# Shaping a nanobody against Armadillo repeat-containing protein 8

The target is Armadillo repeat-containing protein 8 from Symbiodiniaceae, and the sequence used here may be a single domain of it.

Target sequence: MLSLHSENSRVQAFGCALLQSCACNSPEMRIRIGEMGGVEAIVQAMQQDLKAANVQAFGASALQSLAMQNQDNVRRCHKLKVVDLVADAMEAHPYSLKLREFGEMLTNTIEG

The binder is a 112-residue nanobody with three variable loops, CDR1 to CDR3, on a supporting framework.

Starting design: EVQLVESGGGLVQAGGSLRLSCVASGITDDYFFGAWYRQPPGNERDWVATIMDGNIAYADSVKGRFTVSRDNAKNTLYLQMNSLEPEDTATYYCWDFLNRIWGQGTLVTVSS

Modelled complex:
Amino acid sequence: MLSLHSENSRVQAFGCALLQSCACNSPEMRIRIGEMGGVEAIVQAMQQDLKAANVQAFGASALQSLAMQNQDNVRRCHKLKVVDLVADAMEAHPYSLKLREFGEMLTNTIEG
Amino acid sequence: EVQLVESGGGLVQAGGSLRLSCVASGITDDYFFGAWYRQPPGNERDWVATIMDGNIAYADSVKGRFTVSRDNAKNTLYLQMNSLEPEDTATYYCWDFLNRIWGQGTLVTVSS
């Protein structure tokens, strides 16, 4: 039971990190990932694995990279209620300082 | 304070091999989760490879020639580069996903 969740969360965190890797230096890739459903996929991974602090932290960081200077991805985050999702994630993991940092950065990017 | 130091760069002839290292210091709680990027002269940083908990992905341009690996005990990320081509000439950087920091880079020059 424990190893099953651990392996799934590691795959989901890897997927988020990979999307961030593609997006962080490429505005074109932010557009393309958004059009292919990447924002929705990250949100789904975070919703499915709330107990995995690494999925929440990498998911928040990836969403922030996708929303940077990209209003379509900001609108996708609003539609999916990402601010509420990340607030729930931070409440679930009060000792994860990286999740708090990335969650606050993401919230600022979406709402600023 | 987390710091990343890349090493192993240098001048090599086409067809040759190099092994890059990225040593992470100041990691307190979690695994070093990292990626390799490269910046060709006069260009943007390009993603090369990502490794996270045994999951690995490569850019198409380096598949089959480059291998990323990790030594958890030493907090060190490696990039083995084989069959080098002049187009691989770049400054190679490692990236830490959790701390969102870069190393200072190591220059690889591939001559024909």

The site is mostly helical. It spans target residues E7 to C24, the loop residue N25, a stretch from A53 to S65, and K98, F102 and M105. Numbering is sequential along each chain and follows no antibody scheme.

All structures and binding effects here are computed, not measured. Each step changes the parent, meaning the best design so far, and is compared with it.

## Step 1: A57V

Q: What happens when the binder's A57, in CDR2, grows to valine?

A: Predicted binding is weaker, so the parent stays. The alanine rests against target F14 and L18, whereas the variant has no reliable pose. Valine is also hydrophobic, but its branched side chain may need more room than this spot offers.

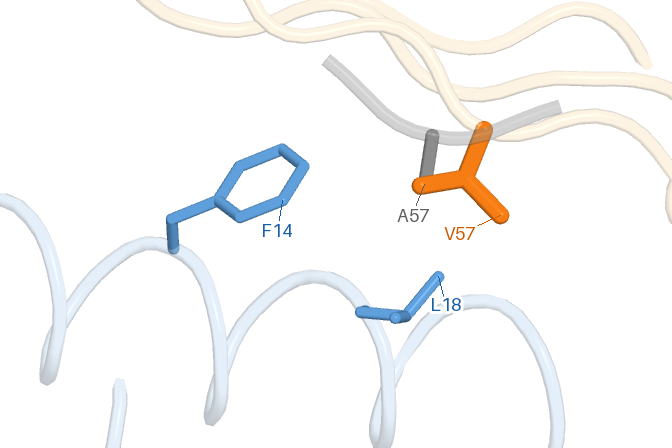
A57V beside target F14 and L18, with the old side chain gray, the new one orange and target residues blue. In every panel, a dashed line is a polar contact in that particular model; a bond that most other predictions lack is treated as absent in the text.

## Step 2: D53N

Q: How does swapping aspartate for asparagine in CDR2 affect the design?

A: The modelled interaction gets weaker, and the change is dropped. D53 lies against target R10, but with asparagine the binder cannot be placed with confidence. The two side chains are similar in shape, which suggests that the negative charge matters beside this arginine.

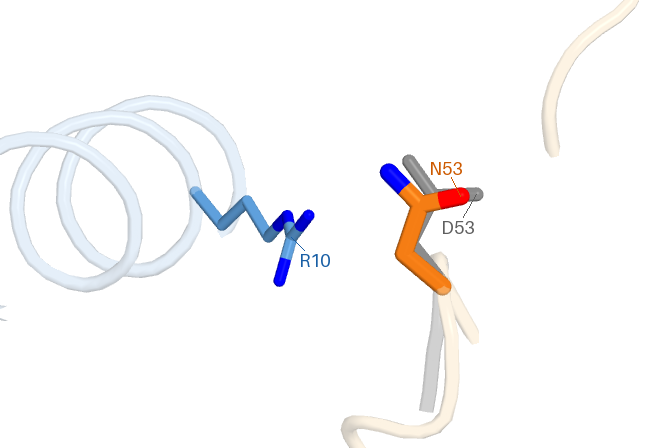
D53N with target R10.

## Step 3: I56L and A57N

Q: What comes of putting leucine and asparagine at neighboring CDR2 positions?

A: Predicted binding is weaker, and neither is kept. I56 only grazes target F14, while A57 meets both F14 and L18. No dependable pose emerges. A larger, polar side chain at 57 may suit that oily surface poorly, though the changes are not tested separately.

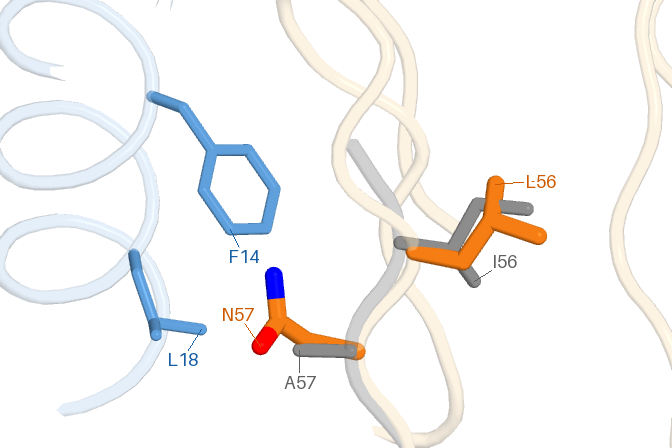
A57N and I56L overlaid on the parent's pose, with target F14 and L18.

## Step 4: F97Q and R100K

Q: How does CDR3 respond to glutamine at 97 and lysine at 100?

A: The modelled interaction gets weaker, leaving the parent in place. F97 contacts target A17, Q20 and F58. R100 hydrogen-bonds to target S61, Q64 and S65 and leans on F102. The variant's pose is uncertain. Glutamine gives up a hydrophobic ring, and lysine lacks arginine's broad hydrogen-bonding head, so either could be responsible.

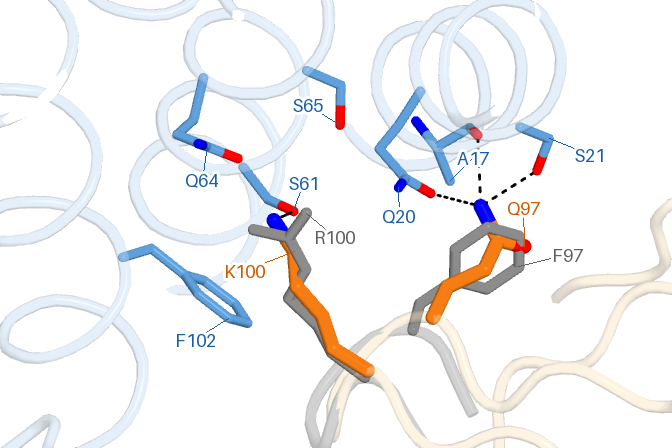
R100K and F97Q among target A17, Q20, S61, Q64, S65 and F102.

## Step 5: F33D and L98V

Q: What do aspartate in CDR1 and valine in CDR3 do together?

A: Predicted binding is weaker, and both are discarded. Binder F33 and L98 each press on target F58, and their replacements yield no trustworthy pose. A charge beside that ring could be costly, as could valine's shorter reach.

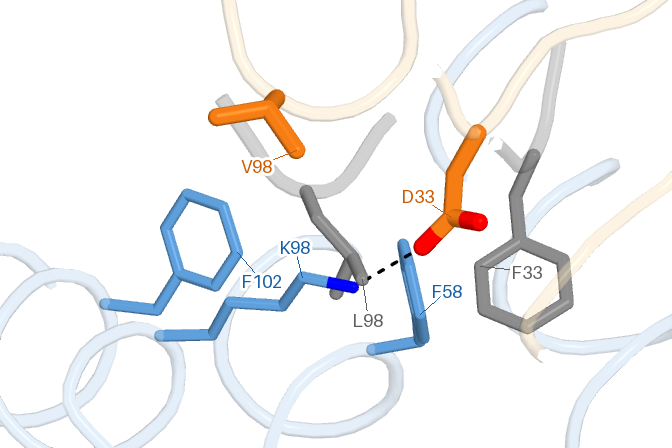
L98V and F33D near target F58, K98 and F102.

## Step 6: F97V

Q: What if position 97 in CDR3 trades its ring for valine?

A: The modelled interaction gets stronger, and this becomes the parent. Of the phenylalanine's target partners A17, Q20 and F58, valine retains only A17. Elsewhere, binder W102 reaches target N25, while D53 loses its packing on R10. A smaller hydrophobic side chain may let the nanobody settle more comfortably, even with less direct contact.

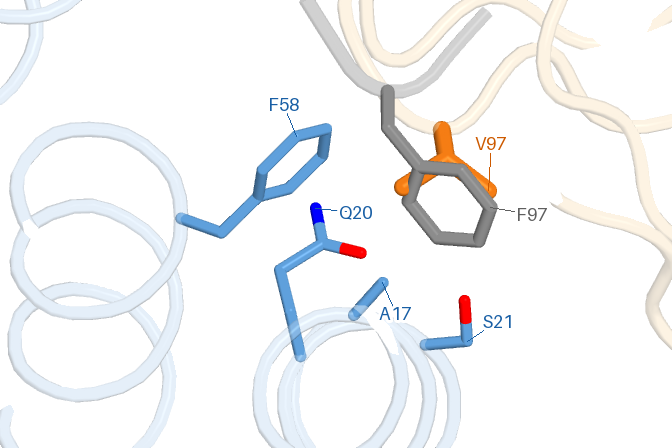
F97V with target A17, Q20, S21 and F58.

## Step 7: I56Y

Q: What does a tyrosine do at position 56 of CDR2?

A: Predicted binding is about the same, so the parent stays. Tyrosine, like isoleucine, merely brushes target F14, and binder A57 loses contact with L18. Position 56 seems too peripheral for the ring to add much.

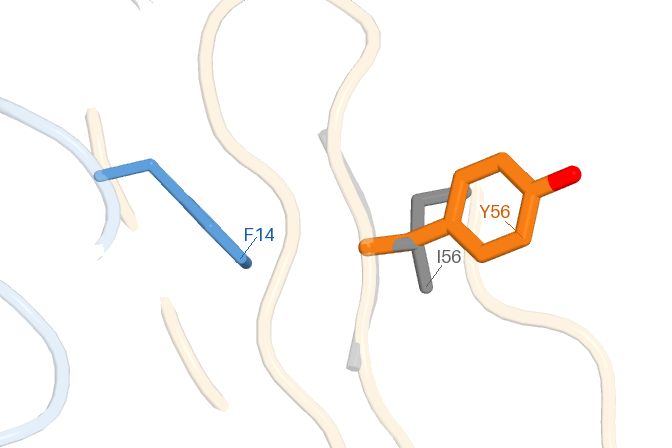
I56Y beside target F14.

## Step 8: Y31V and M52L

Q: How does the design fare with valine in CDR1 and leucine in CDR2?

A: The modelled interaction gets weaker, and the pair is set aside. Neither residue at 31 touches the target consistently, and L52 keeps methionine's contacts with target A13, F14 and F58. These contacts do not explain the decline.

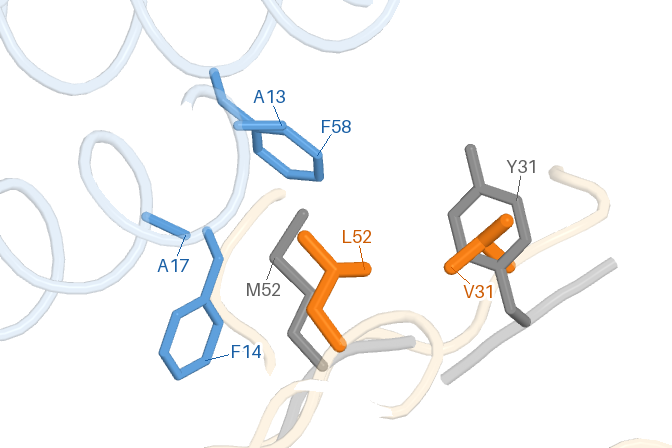
M52L and Y31V with target A13, F14, A17 and F58.

## Step 9: N55K and L98T

Q: What follows from lysine at 55 in CDR2 and threonine at 98 in CDR3?

A: Predicted binding is weaker, so neither carries forward. K55 adds target V11 to the existing F14 contact, and T98 still meets F58. Binder T50 gains a hydrogen bond to S21 but leaves L18, A57 leaves F14, and R100 loses its bond to the S61 backbone. Those losses may outweigh the gains.

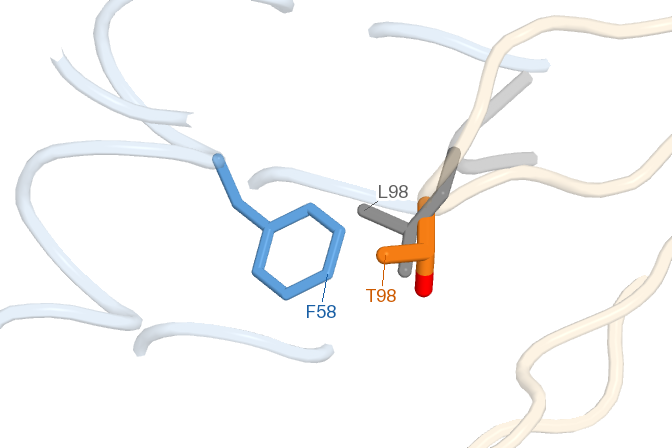
L98T beside target F58.

## Step 10: D53N and A57Y

Q: What happens with asparagine at 53 and tyrosine at 57, both in CDR2?

A: The modelled interaction gets much weaker, and both are rejected. In this parent, D53 only skims target R10, while A57 sits on F14 and L18. The variant finds no convincing pose. D53N was already unfavorable alone, and tyrosine may add crowding where even valine fared poorly.

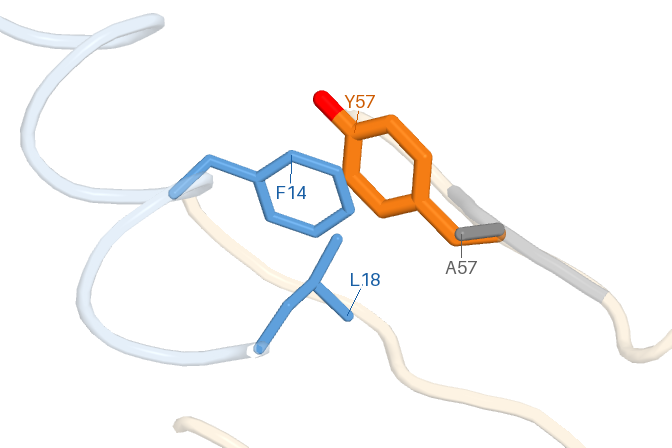
A57Y overlaid on the parent's pose, with target F14 and L18.

## Step 11: F33A and M52L

Q: What results from alanine at 33 in CDR1 together with leucine at 52 in CDR2?

A: Predicted binding is much stronger, and both changes enter the parent. A33 still touches target F58, and L52 still covers A13, F14 and F58. The new contacts arise elsewhere: binder W47 reaches C22, T50 hydrogen-bonds to S21, and W95 hydrogen-bonds to Q20.

Removing a bulky ring may let the surfaces fit more closely. M52L also appeared in the weaker pair of step 8, which hints that F33A matters, but neither is tested alone.

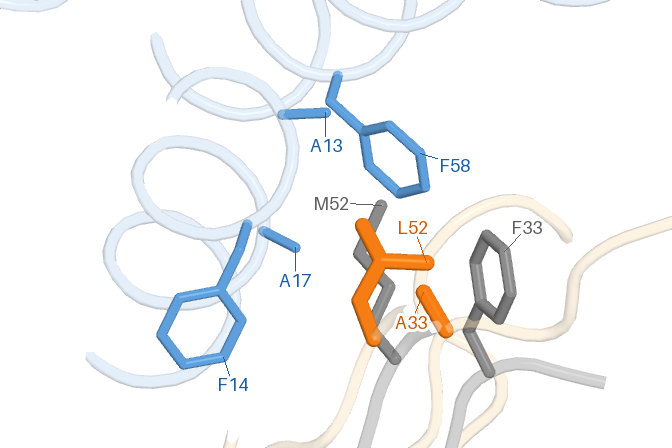
M52L and F33A with target A13, F14, A17 and F58.

## Step 12: Y31L and I56Y

Q: What is the effect of leucine in CDR1 combined with tyrosine in CDR2?

A: The modelled interaction is essentially unchanged, and the parent is retained. Y31 now lies against target N54 and F58, and leucine keeps only N54. Y56 again just skirts F14. The ring at 31 appears dispensable in this setting.

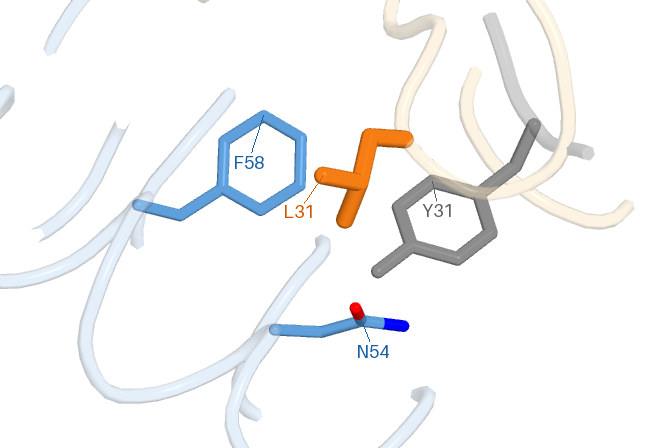
Y31L with target N54 and F58.

## Step 13: Y31F and T50I

Q: What happens when CDR1 and CDR2 each give up a hydroxyl group?

A: Predicted binding is weaker, and the changes are dropped. F31 adds target A53 to N54 and F58. I50 contacts F14, A17 and L18 but cannot make threonine's hydrogen bond to S21, and binder W95 loses its bond to Q20. The extra hydrophobic contact apparently fails to repay those polar losses.

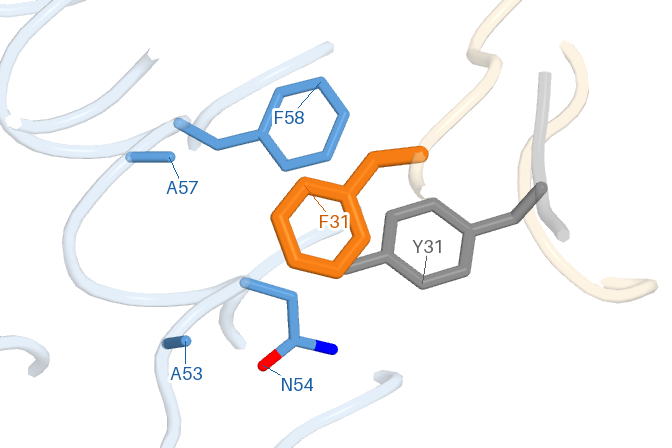
Y31F with target A53, N54, A57 and F58.

## Step 14: L52R and N99G

Q: How do arginine in CDR2 and glycine in CDR3 work out?

A: The modelled interaction gets much weaker, so the parent stands. L52 nestles against target A13, F14 and F58, and N99 hydrogen-bonds to target K98. The variant has no reliable pose. Arginine would bring charge into a hydrophobic patch, while glycine removes the bonding side chain and may loosen the loop.

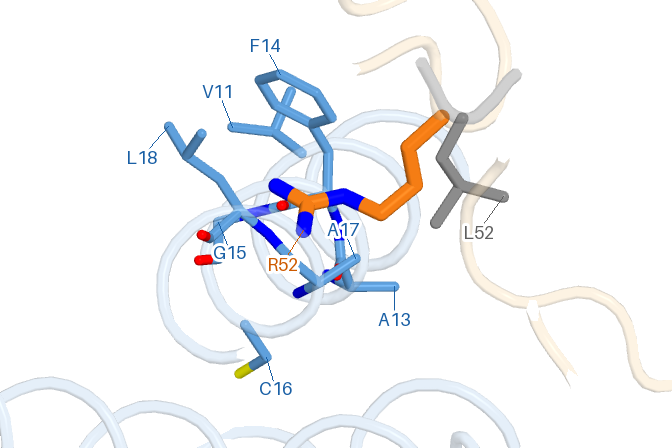
L52R overlaid on the parent's pose, with target residues including A13, F14, A17 and L18.

## Step 15: L52I and R100E

Q: What about isoleucine at 52 in CDR2 and glutamate at 100 in CDR3?

A: Predicted binding is much weaker, and neither is adopted. The binder can no longer be placed confidently. Glutamate reverses the charge and cannot donate arginine's hydrogen bonds to target S61, Q64 and S65. That is a plausible cause, although isoleucine's different branching could also disturb the fit against A13, F14 and F58.

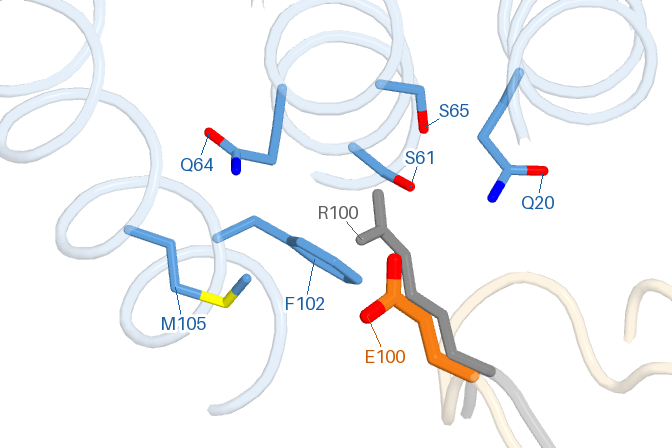
R100E among target Q20, S61, Q64, S65, F102 and M105.

## Step 16: I56L and N99S

Q: How does leucine in CDR2 combine with serine in CDR3?

A: The modelled interaction gets weaker, and the parent remains. L56 stays marginal to target F14, while S99 hardly reaches target K98, losing asparagine's hydrogen bond. The binder's V97 backbone takes up a bond to Q20 as W95 loses its own, and R100 gains contact with C24. Serine may simply be too short.

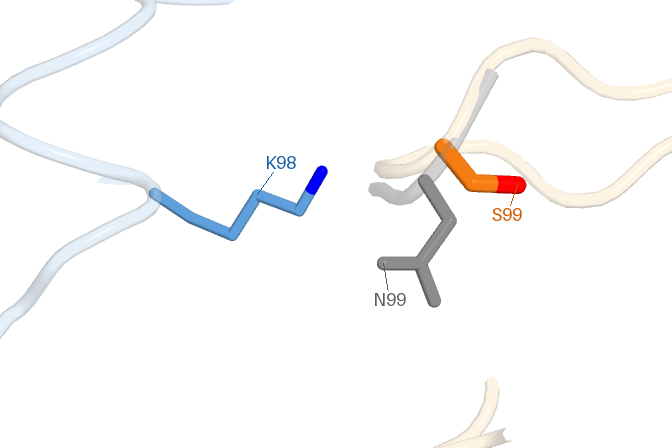
N99S beside target K98.

## Step 17: N55Y and I56T

Q: What do tyrosine and threonine do side by side in CDR2?

A: Predicted binding is stronger, and the pair is carried forward. Where N55 met only target F14, Y55 lies across R10, V11 and F14 and hydrogen-bonds to E7. Binder D53 also forms a salt bridge with R10. T56 remains at the fringe, so the contacts point to tyrosine's ring and hydroxyl, though its effect is not isolated.

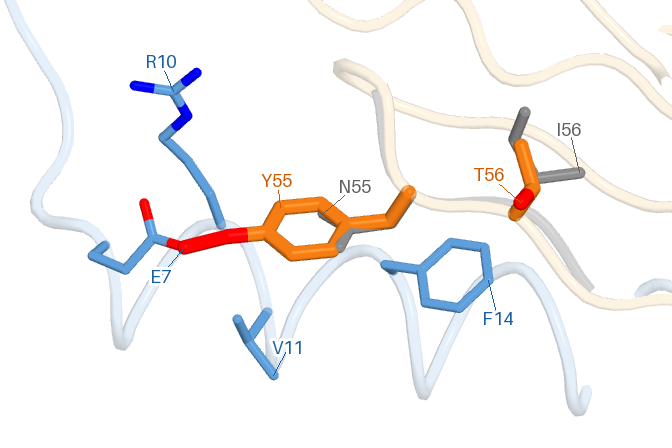
N55Y and I56T with target E7, R10, V11 and F14.

## Step 18: T50D and R100Q

Q: What comes of adding a charge in CDR2 while removing one from CDR3?

A: The modelled interaction gets much weaker, and both changes are discarded. No dependable pose remains. T50 suits its mixed surroundings, touching target L18 and hydrogen-bonding to S21, whereas aspartate would put charge beside the leucine. Glutamine is probably too short to reproduce R100's bonds to S61, Q64 and S65.

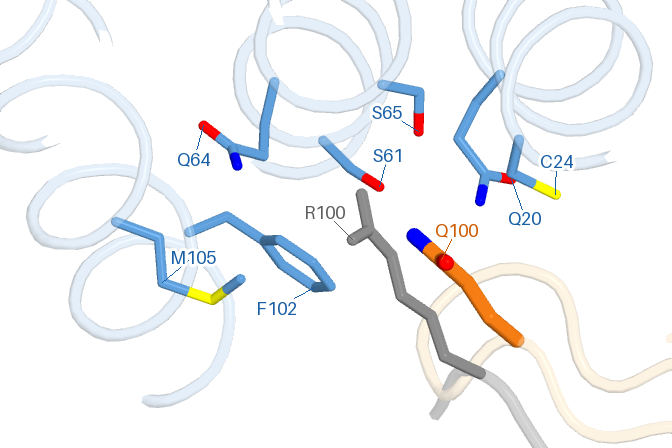
R100Q among target Q20, S61, Q64, S65 and F102.

## Step 19: L52Y and V97I

Q: How does the design respond to larger side chains at 52 in CDR2 and 97 in CDR3?

A: Predicted binding is about the same, so the parent stays. Y52 keeps target A13, F14 and F58 and adds a hydrogen bond to N54. I97 touches A17, Q20 and F58, as valine does in this parent. Binder D53 gains packing on R10, but T50 loses packing on S21 and A57 on F14. The gains and losses may cancel.

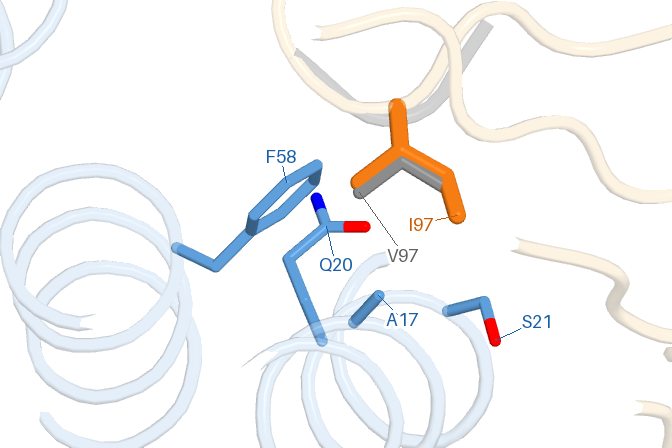
V97I with target A17, Q20, S21 and F58.

## The resulting design

The best design comes from step 17 and carries F33A, M52L, N55Y, I56T and F97V. Its predicted binding is much stronger than the starting design's, and its interface is modelled with confidence.

Final sequence: EVQLVESGGGLVQAGGSLRLSCVASGITDDYFAGAWYRQPPGNERDWVATILDGYTAYADSVKGRFTVSRDNAKNTLYLQMNSLEPEDTATYYCWDVLNRIWGQGTLVTVSS

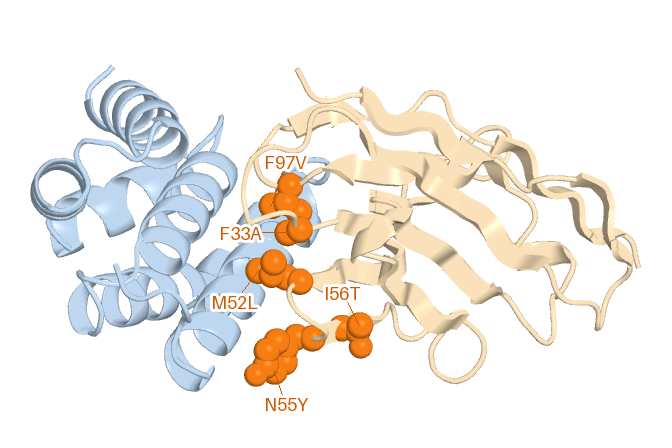
The whole final complex, with the target pale blue, the binder pale orange and side chains that differ from the start as orange spheres.

## What this target wants from a binder

The predictions favor well-fitted, uncharged side chains over the target's hydrophobic surface of A13, F14, A17, L18 and F58. On the binder, that means alanine at 33 and 57, leucine at 52 and 98, and valine at 97. Tyrosine at 52 with isoleucine at 97 is tolerated. Framework residues Y37 and W47, never varied here, add contacts around target S21.

Around that surface, the predictions favor specific polar partners: binder T50 for target S21, D53 for R10, Y55 for E7, W95 for Q20, N99 for K98, and R100 for S61, Q64 and S65. Binder positions 31 and 56 allow some variation.

They disfavor enlarging binder position 57, neutralizing D53, introducing charge at 33, 50 or 52, and replacing N99 or R100. Only the warnings about 53 and 57 have support from single changes, so the rest are less certain.